The target is a WYL domain-containing protein from Sphingomonadaceae. Its site spans a helix bearing both acidic and nonpolar residues, hydrophobic side chains on nearby strands, and an acidic loop residue.

Target sequence: MLFPMSEPRKILSLQPSTKTPEEREAEALALLTLAIGRKQCVRWTYNEVDMEAAPQAVYLKKESLYCDAVVTHRNGVKSKELKLGSFRLSGLKGIKLSENGSELWPDIQLSDGRYGVIIAAWGQT

Starting nanobody, numbered sequentially along the chain: QVQLVESGGGSVQAGGSLRLSCAASGKLSGVRNLGWFRQAPGKEREGVAALQPVLGRTYYADSVKGRFTVSLDNAKNTVYLQMNSLKPEDTALYYCAARKRYLERPLEPEKYNYWGQGTQVTVSA

Structure prediction before any mutation:
């Protein structure tokens, strides 16, 4: 039996056994930022609906973090109509990368004042 | 509840360095903004440096950029302010402060609602 020589079983900082809303938010931020940069879709659960979505931007507005994304599937069913939705990061559960690629939403206006402080977006490296 | 206690203040000659510490009781995981503020006699309290741990962002007043560094040690629940190349005009009572919800402008002191007692920094010519 071989053990990795350099890997502790947990991150050296102690983490609680249940994640706080802030910890979930930080994980979502990191994964959405990665997905936007890699042009990948993500999966999450939102309001008890399992979604696959193409994230477009993560931004800070009115003291909360949001992601604008195009939901491509709901509970495994392909969306008949694509539209840009806004999702509060604190409401995203079980976020994971998808193997499916994402596409730029052609009507997104990143200079729109509603985006407040942009954290990550398509075309920003 | 977040309780903040500053330490590390003192007297130093111009050109010197000090490191301020702000120990937090309770977990900082619910806090999205941490800041250092200062008030010199006869002046209004002003923002010095701030960080938003989840976003990985730091902010500095123009008067301290390049000289001061704010940081967070999650394991010790402690925020630091490293102050280098100190000037007599840095003389002030320095406060640590926290805010749970995100701020678009984290250097504005009036938006913070958890405050430490302050630690005196005196820089002689």
């Amino acid at each position: 039996m071989l053990f990795p020589m350099s890997e502790p079983r947990k991150i050296l900082s102690l983490q609680p056994s249940t994640k706080t809303p802030e910890e979930r938010e930080a994980e979502a931020l990191a994964l959405l930022t990665l997905a936007i940069g890699r042009k990948q879709c993500v999966r999450w659960t939102y309001n008890e609906v399992d979604m696959e979505a193409a994230p477009q931007a993560v931004y800070l507005k009115k003291e909360s973090l949001y992601c604008d994304a195009v939901v491509t599937h709901r509970n495994g069913v392909k969306s008949k109509e694509l539209k840009l939705g806004s999702f509060r990061l604190s409401g995203l559960k079980g976020i994971k990368l998808s193997e499916n690629g994402s596409e730029l939403w052609p009507d997104i206006q990143l200079s729109d004042g509603r985006y407040g402080v942009i954290i990550a977006a398509w075309g920003q490296t | 509840q977040v309780q903040l206690v500053e330490s590390g203040g003192g007297s130093v000659q111009a050109g010197g360095s000090l490191r301020l510490s702000c120990a937090a009781s309770g977990k900082l995981s619910g806090v999205r903004n941490l800041g250092w503020f200062r008030q010199a006699p006869g002046k209004e309290r002003e923002g010095v440096a701030a960080l938003q741990p989840v976003l990985g962002r730091t902010y500095y007043a123009d008067s301290v950029k390049g000289r001061f560094t704010v940081s967070l040690d999650n394991a010790k629940n402690t925020v630091y302010l490293q102050m280098n190349s100190l000037k007599p005009e840095d003389t002030a009572l320095y406060y640590c402060a926290a805010r749970k919800r995100y701020l678009e402008r984290p250097l504005e002191p009036e938006k913070y609602n958890y405050w430490g007692q302050g630690t005196q920094v005196t820089v002689s010519a």

All structures and binding effects here are computed, not measured.

Initially, binder R32 in CDR1 forms salt bridges with target E22 and E25, and binder L55 in CDR2 rests on target L65 and I119. In CDR3, R99 and R101 pair with target E63. Each candidate carries binder mutations made on the parent, the best design so far, and is compared with it.

What does S29->R + G30->S + L55->F do? Predicted affinity falls sharply. Binder S29 and G30 only grazed target E22, while L55 lay against two hydrophobic side chains. Phenylalanine might crowd that spot, but the candidate has no reliable pose to check.

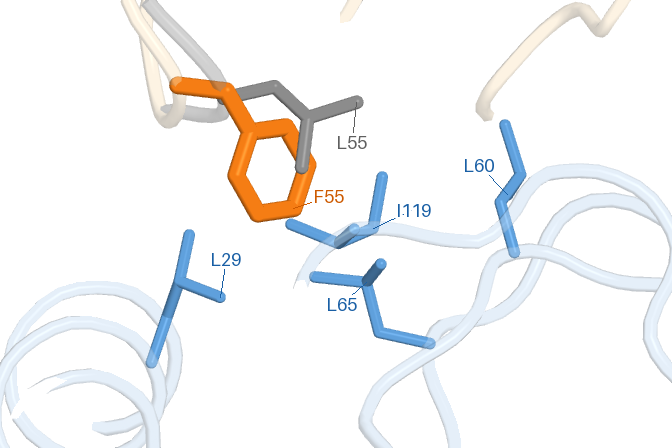
L55->F is overlaid on the parent's pose near target L29, L60, L65 and I119, with the old side chain gray, the new orange and target residues blue. Here and below, any dashes link polar atoms that lie close in one sampled model; the description keeps to bonds found in a majority of the models.

How does V54->Y + Y102->F fare? It is predicted to bind worse. Binder V54 touched target A26, and Y102 hydrogen-bonded to target E25 while packing against L60 and L65. Phenylalanine lacks tyrosine's hydroxyl, a possible cost, though the new contacts are uncertain.

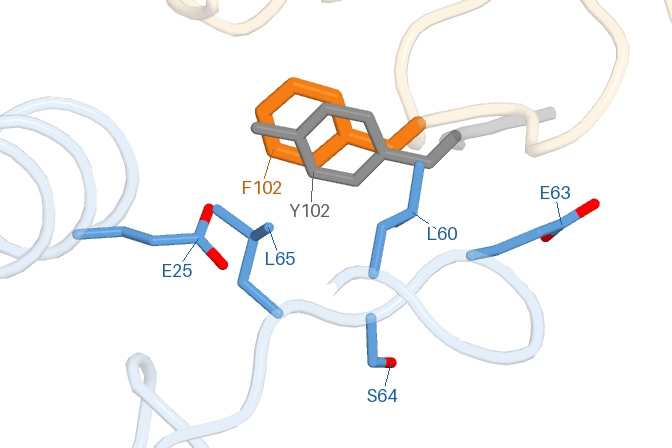
Y102->F is shown with target E25, L60, E63 and L65.

What about V54->Y + E104->H? The pair is predicted to diminish binding greatly. Binder E104 lay against target L60 and hydrogen-bonded to the K62 backbone. No dependable pose shows where either new ring goes.

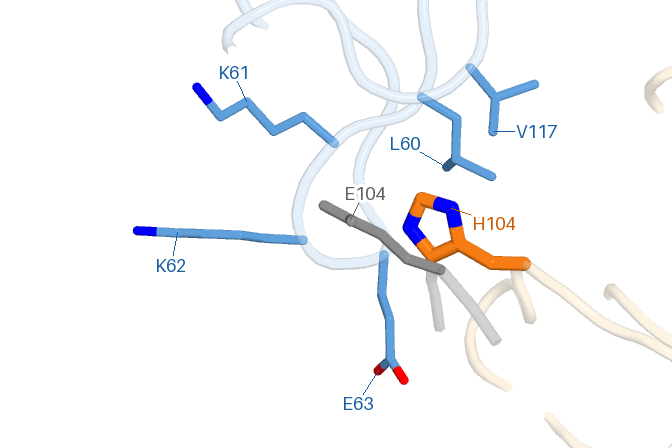
E104->H appears beside target L60, K62 and V117.

What follows from R101->K + Y102->R + E104->I? Predicted affinity falls steeply. Lysine keeps the charge that paired with target E63, but arginine brings a charge where a ring met target L60 and L65. That mismatch is only a possible cause, since the binder cannot be placed reliably.

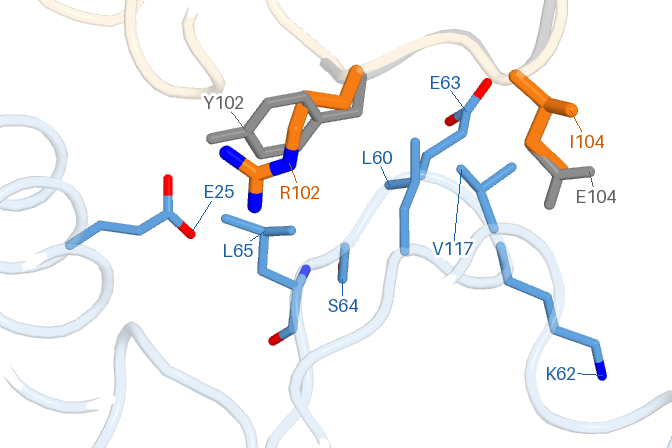
Y102->R + E104->I is overlaid on the parent's pose near target E25, L60, K62 and L65.

How does S29->V + Y102->R compare? It is predicted to bind far worse, with no trustworthy pose. Both candidates with arginine at binder position 102 fare badly, suggesting that the target's leucines prefer an uncharged partner, although neither tests that mutation alone.

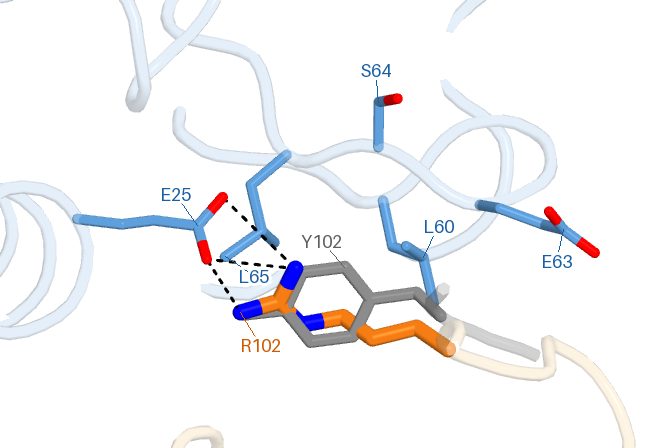
Y102->R is drawn with target E25, L60, E63 and L65.

What does R32->M + Y102->F + E104->H do? It is predicted to boost binding, and this candidate becomes the parent. The pose shifts. Binder M32 trades arginine's salt bridges for packing against target E25, A26, L29 and L65. Binder F102 gives up the E25 hydrogen bond and settles on target L29, L65 and I119, while binder H104 meets target V117.

Elsewhere, binder K27 and S29 gain polar bonds to target E23, as binder L55 and R57 lose their strand contacts. Nonpolar side chains plausibly suit the patch between helix and strands, but no mutation can take sole credit. Two of them appeared in losing candidates, so context seems to matter.

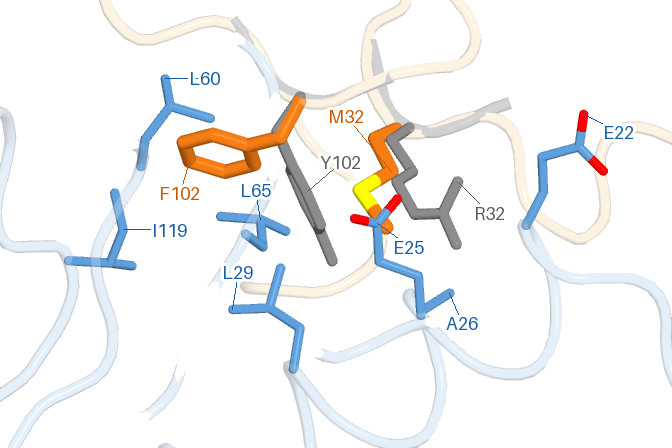
Y102->F + R32->M is shown near target E22, E25, L29, L65 and I119, with the old binder overlaid on the new pose.

Where does R99->L + F102->Y lead? Predicted affinity is essentially unchanged, and the parent stays. Binder L99 loses the salt bridge to target E63, while Y102 keeps the ring's contacts and adds target L60. Either both mutations are tolerated or their effects cancel.

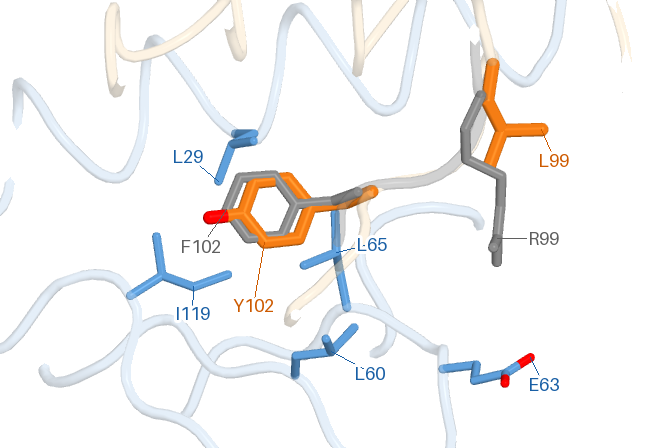
F102->Y + R99->L appears with target L29, L60, E63, L65 and I119.

And R101->I + F102->Y? This candidate is predicted to bind much worse, and its placement is uncertain. Binder R101 had a salt bridge to target E63. Since the previous candidate tolerated tyrosine, suspicion falls on isoleucine, through its branched shape or the lost charge.

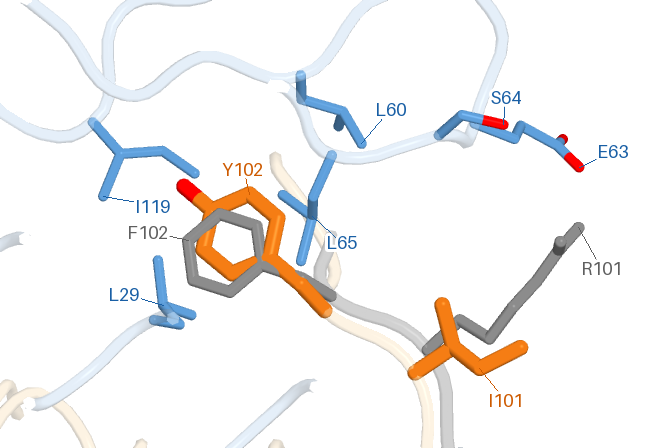
F102->Y + R101->I is drawn beside target L29, E63, L65 and I119.

What comes of V54->Y + R101->A? Predicted affinity rises, and both mutations are carried forward. Binder Y54 lies along target A26, E27 and A30, where valine touched A26, L29 and A30, and binder L55 regains target I119. Binder A101 makes no lasting contact, so the bridge from this position to target E63 appears dispensable. Tyrosine 54 featured in earlier losses, but with other partners and another parent.

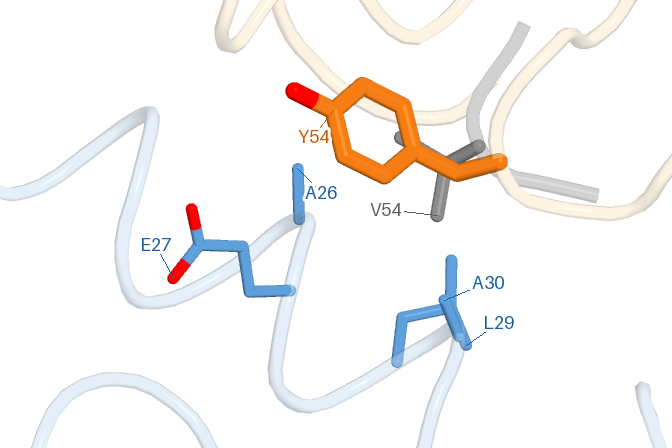
V54->Y is shown against target A26, E27, L29 and A30.

How does K27->R + Y54->N + K100->R fare? It is predicted to diminish binding severely. The pose shifts, and binder N54 only brushes target A26 and A30. Binder R27 gains a salt bridge to target E23, while R100 stays unengaged. Losing the ring's cover over the helix may outweigh the new charge pair.

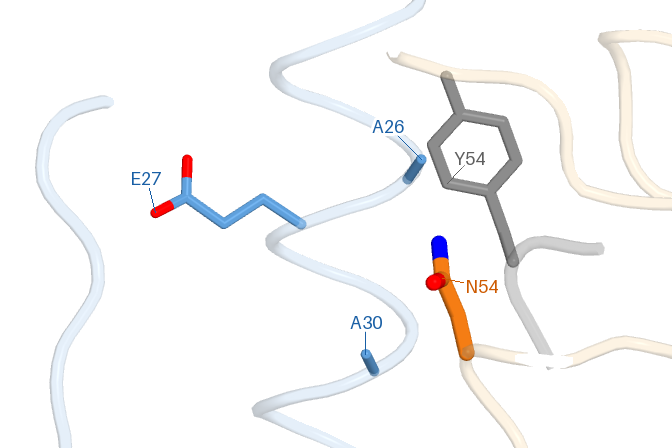
Y54->N appears near target A26, E27 and A30.

What about Y54->I + H104->Y + E108->D? Predicted affinity falls a long way. Binder Y54 covered the helix, H104 touched target V117, and binder E108 had no stable partner. With no credible new pose, the contacts cannot assign the loss.

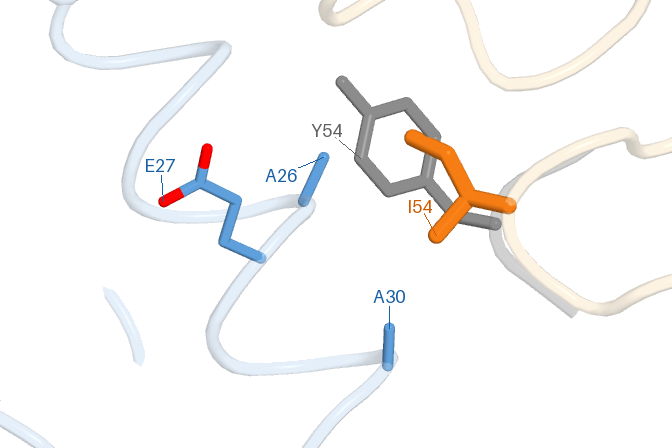
Y54->I is drawn with target A26, E27 and A30.

What does L55->V + A101->R do? It is predicted to bind better and becomes the parent. Binder V55 keeps target L29 and T33 but lets go of I119, and the restored binder R101 only skims target E63. Binder F102 exchanges target L60 for L29. The smaller valine may fit the helix more easily, though the contacts do not clearly explain the gain.

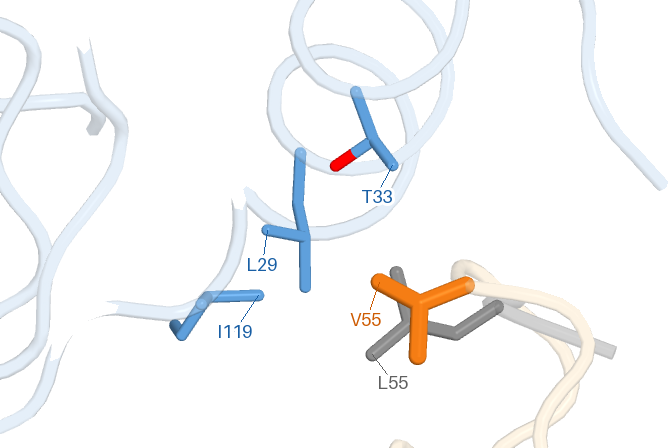
L55->V is shown beside target L29, T33 and I119.

How does P53->R + V55->P + R57->L compare? Predicted affinity falls sharply, leaving no convincing pose. Binder R57 hydrogen-bonded to the target I119 backbone, which a leucine side chain cannot do. Removing one proline and adding another may also reshape CDR2.

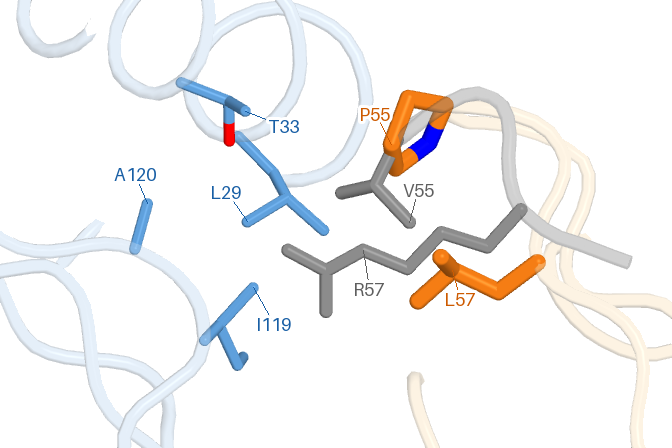
V55->P + R57->L appears with target L29, T33, I119 and A120.

What follows from V55->T + F102->L? The candidate is predicted to bind far worse. Binder T55 keeps target L29 but loses T33, and binder L102 keeps target L29 and I119 but loses L65. A polar hydroxyl and a missing ring probably both weaken the hydrophobic packing.

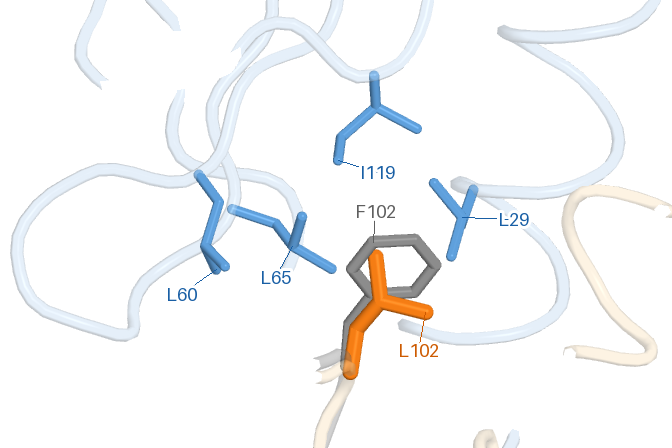
F102->L is drawn among target L29, L60, L65 and I119.

Where does G30->Y + V55->I lead? It is predicted to diminish binding greatly. Binder I55 keeps valine's partners, and Y30 gains packing on target E23, A26 and E27, plus a hydrogen bond to E27. However, the pose shifts and binder K27 and S29 lose target E23, suggesting that the added bulk displaces CDR1.

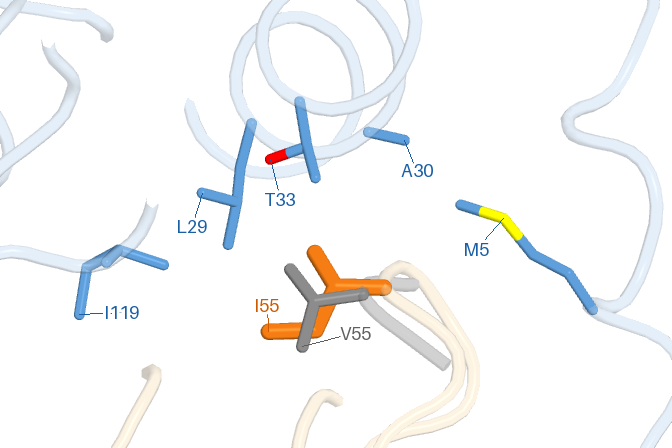
V55->I is shown near target L29, A30, T33 and I119, with the old binder overlaid on the new pose.

And F102->M + H104->V? Predicted affinity falls steeply. Binder M102 still reaches target L29, L65 and I119, and binder V104 still meets target V117, so the contacts leave the loss unexplained. Flat, rigid rings may simply fit better.

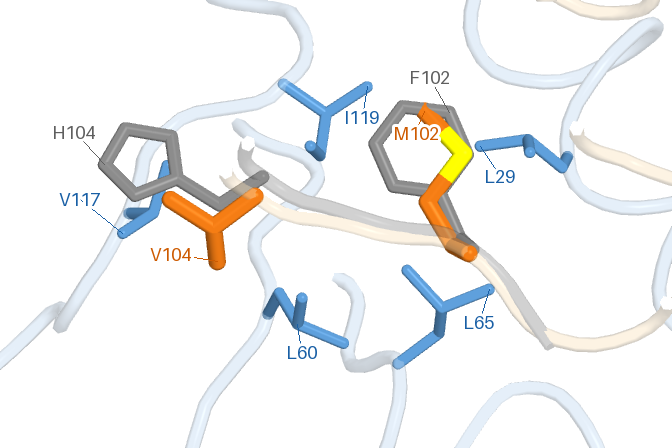
F102->M + H104->V appears beside target L29, L65, V117 and I119.

What comes of S29->T + V55->S + R99->G? It is predicted to bind much worse and cannot be positioned with confidence. Threonine could disturb binder S29's hydrogen bond to target E23, serine offers target L29 less nonpolar surface, and glycine may loosen CDR3.

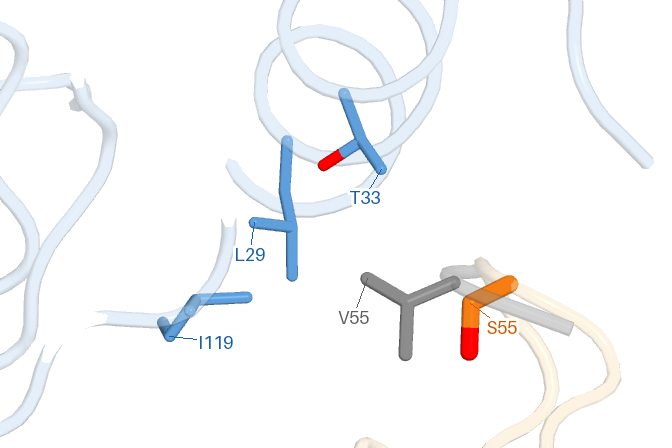
V55->S is overlaid on the parent's pose near target L29, T33 and I119.

The best design overall carries R32->M + V54->Y + L55->V + Y102->F + E104->H. It is predicted to bind far better than the start, with a confidently modelled interface.

Its sequence: QVQLVESGGGSVQAGGSLRLSCAASGKLSGVMNLGWFRQAPGKEREGVAALQPYVGRTYYADSVKGRFTVSLDNAKNTVYLQMNSLKPEDTALYYCAARKRFLHRPLEPEKYNYWGQGTQVTVSA

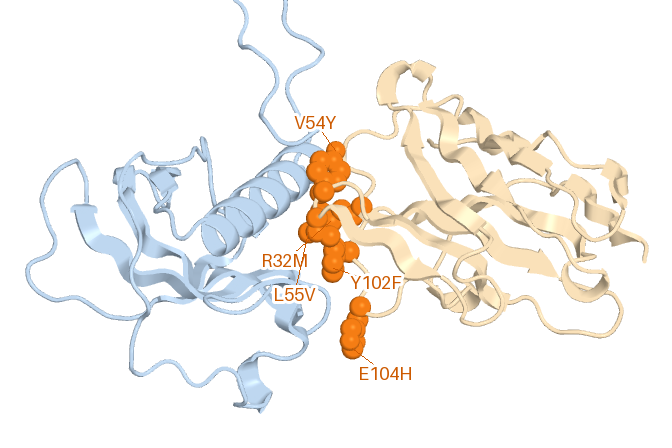
The final complex shows the target in pale blue and the binder in pale orange, with side chains that differ from the start as orange spheres.

The predictions favor a nonpolar center on this target: binder M32 against target E25, A26 and L65, and an aromatic ring at binder position 102 over target L29, L65 and I119. Around it, they favor binder Y54 across target A26 and A30, a compact binder V55 on target L29 and T33, and binder H104 on target V117. Polar bonds hold the rim, from binder K27 and S29 to target E23 and from binder R57 to the target I119 backbone.

Because mutations came in groups, these preferences are inferences. On that footing, the predictions argue against arginine or non-aromatic residues at binder position 102, polar residues or proline at 55, bulk at 30, and giving up the ring at 54.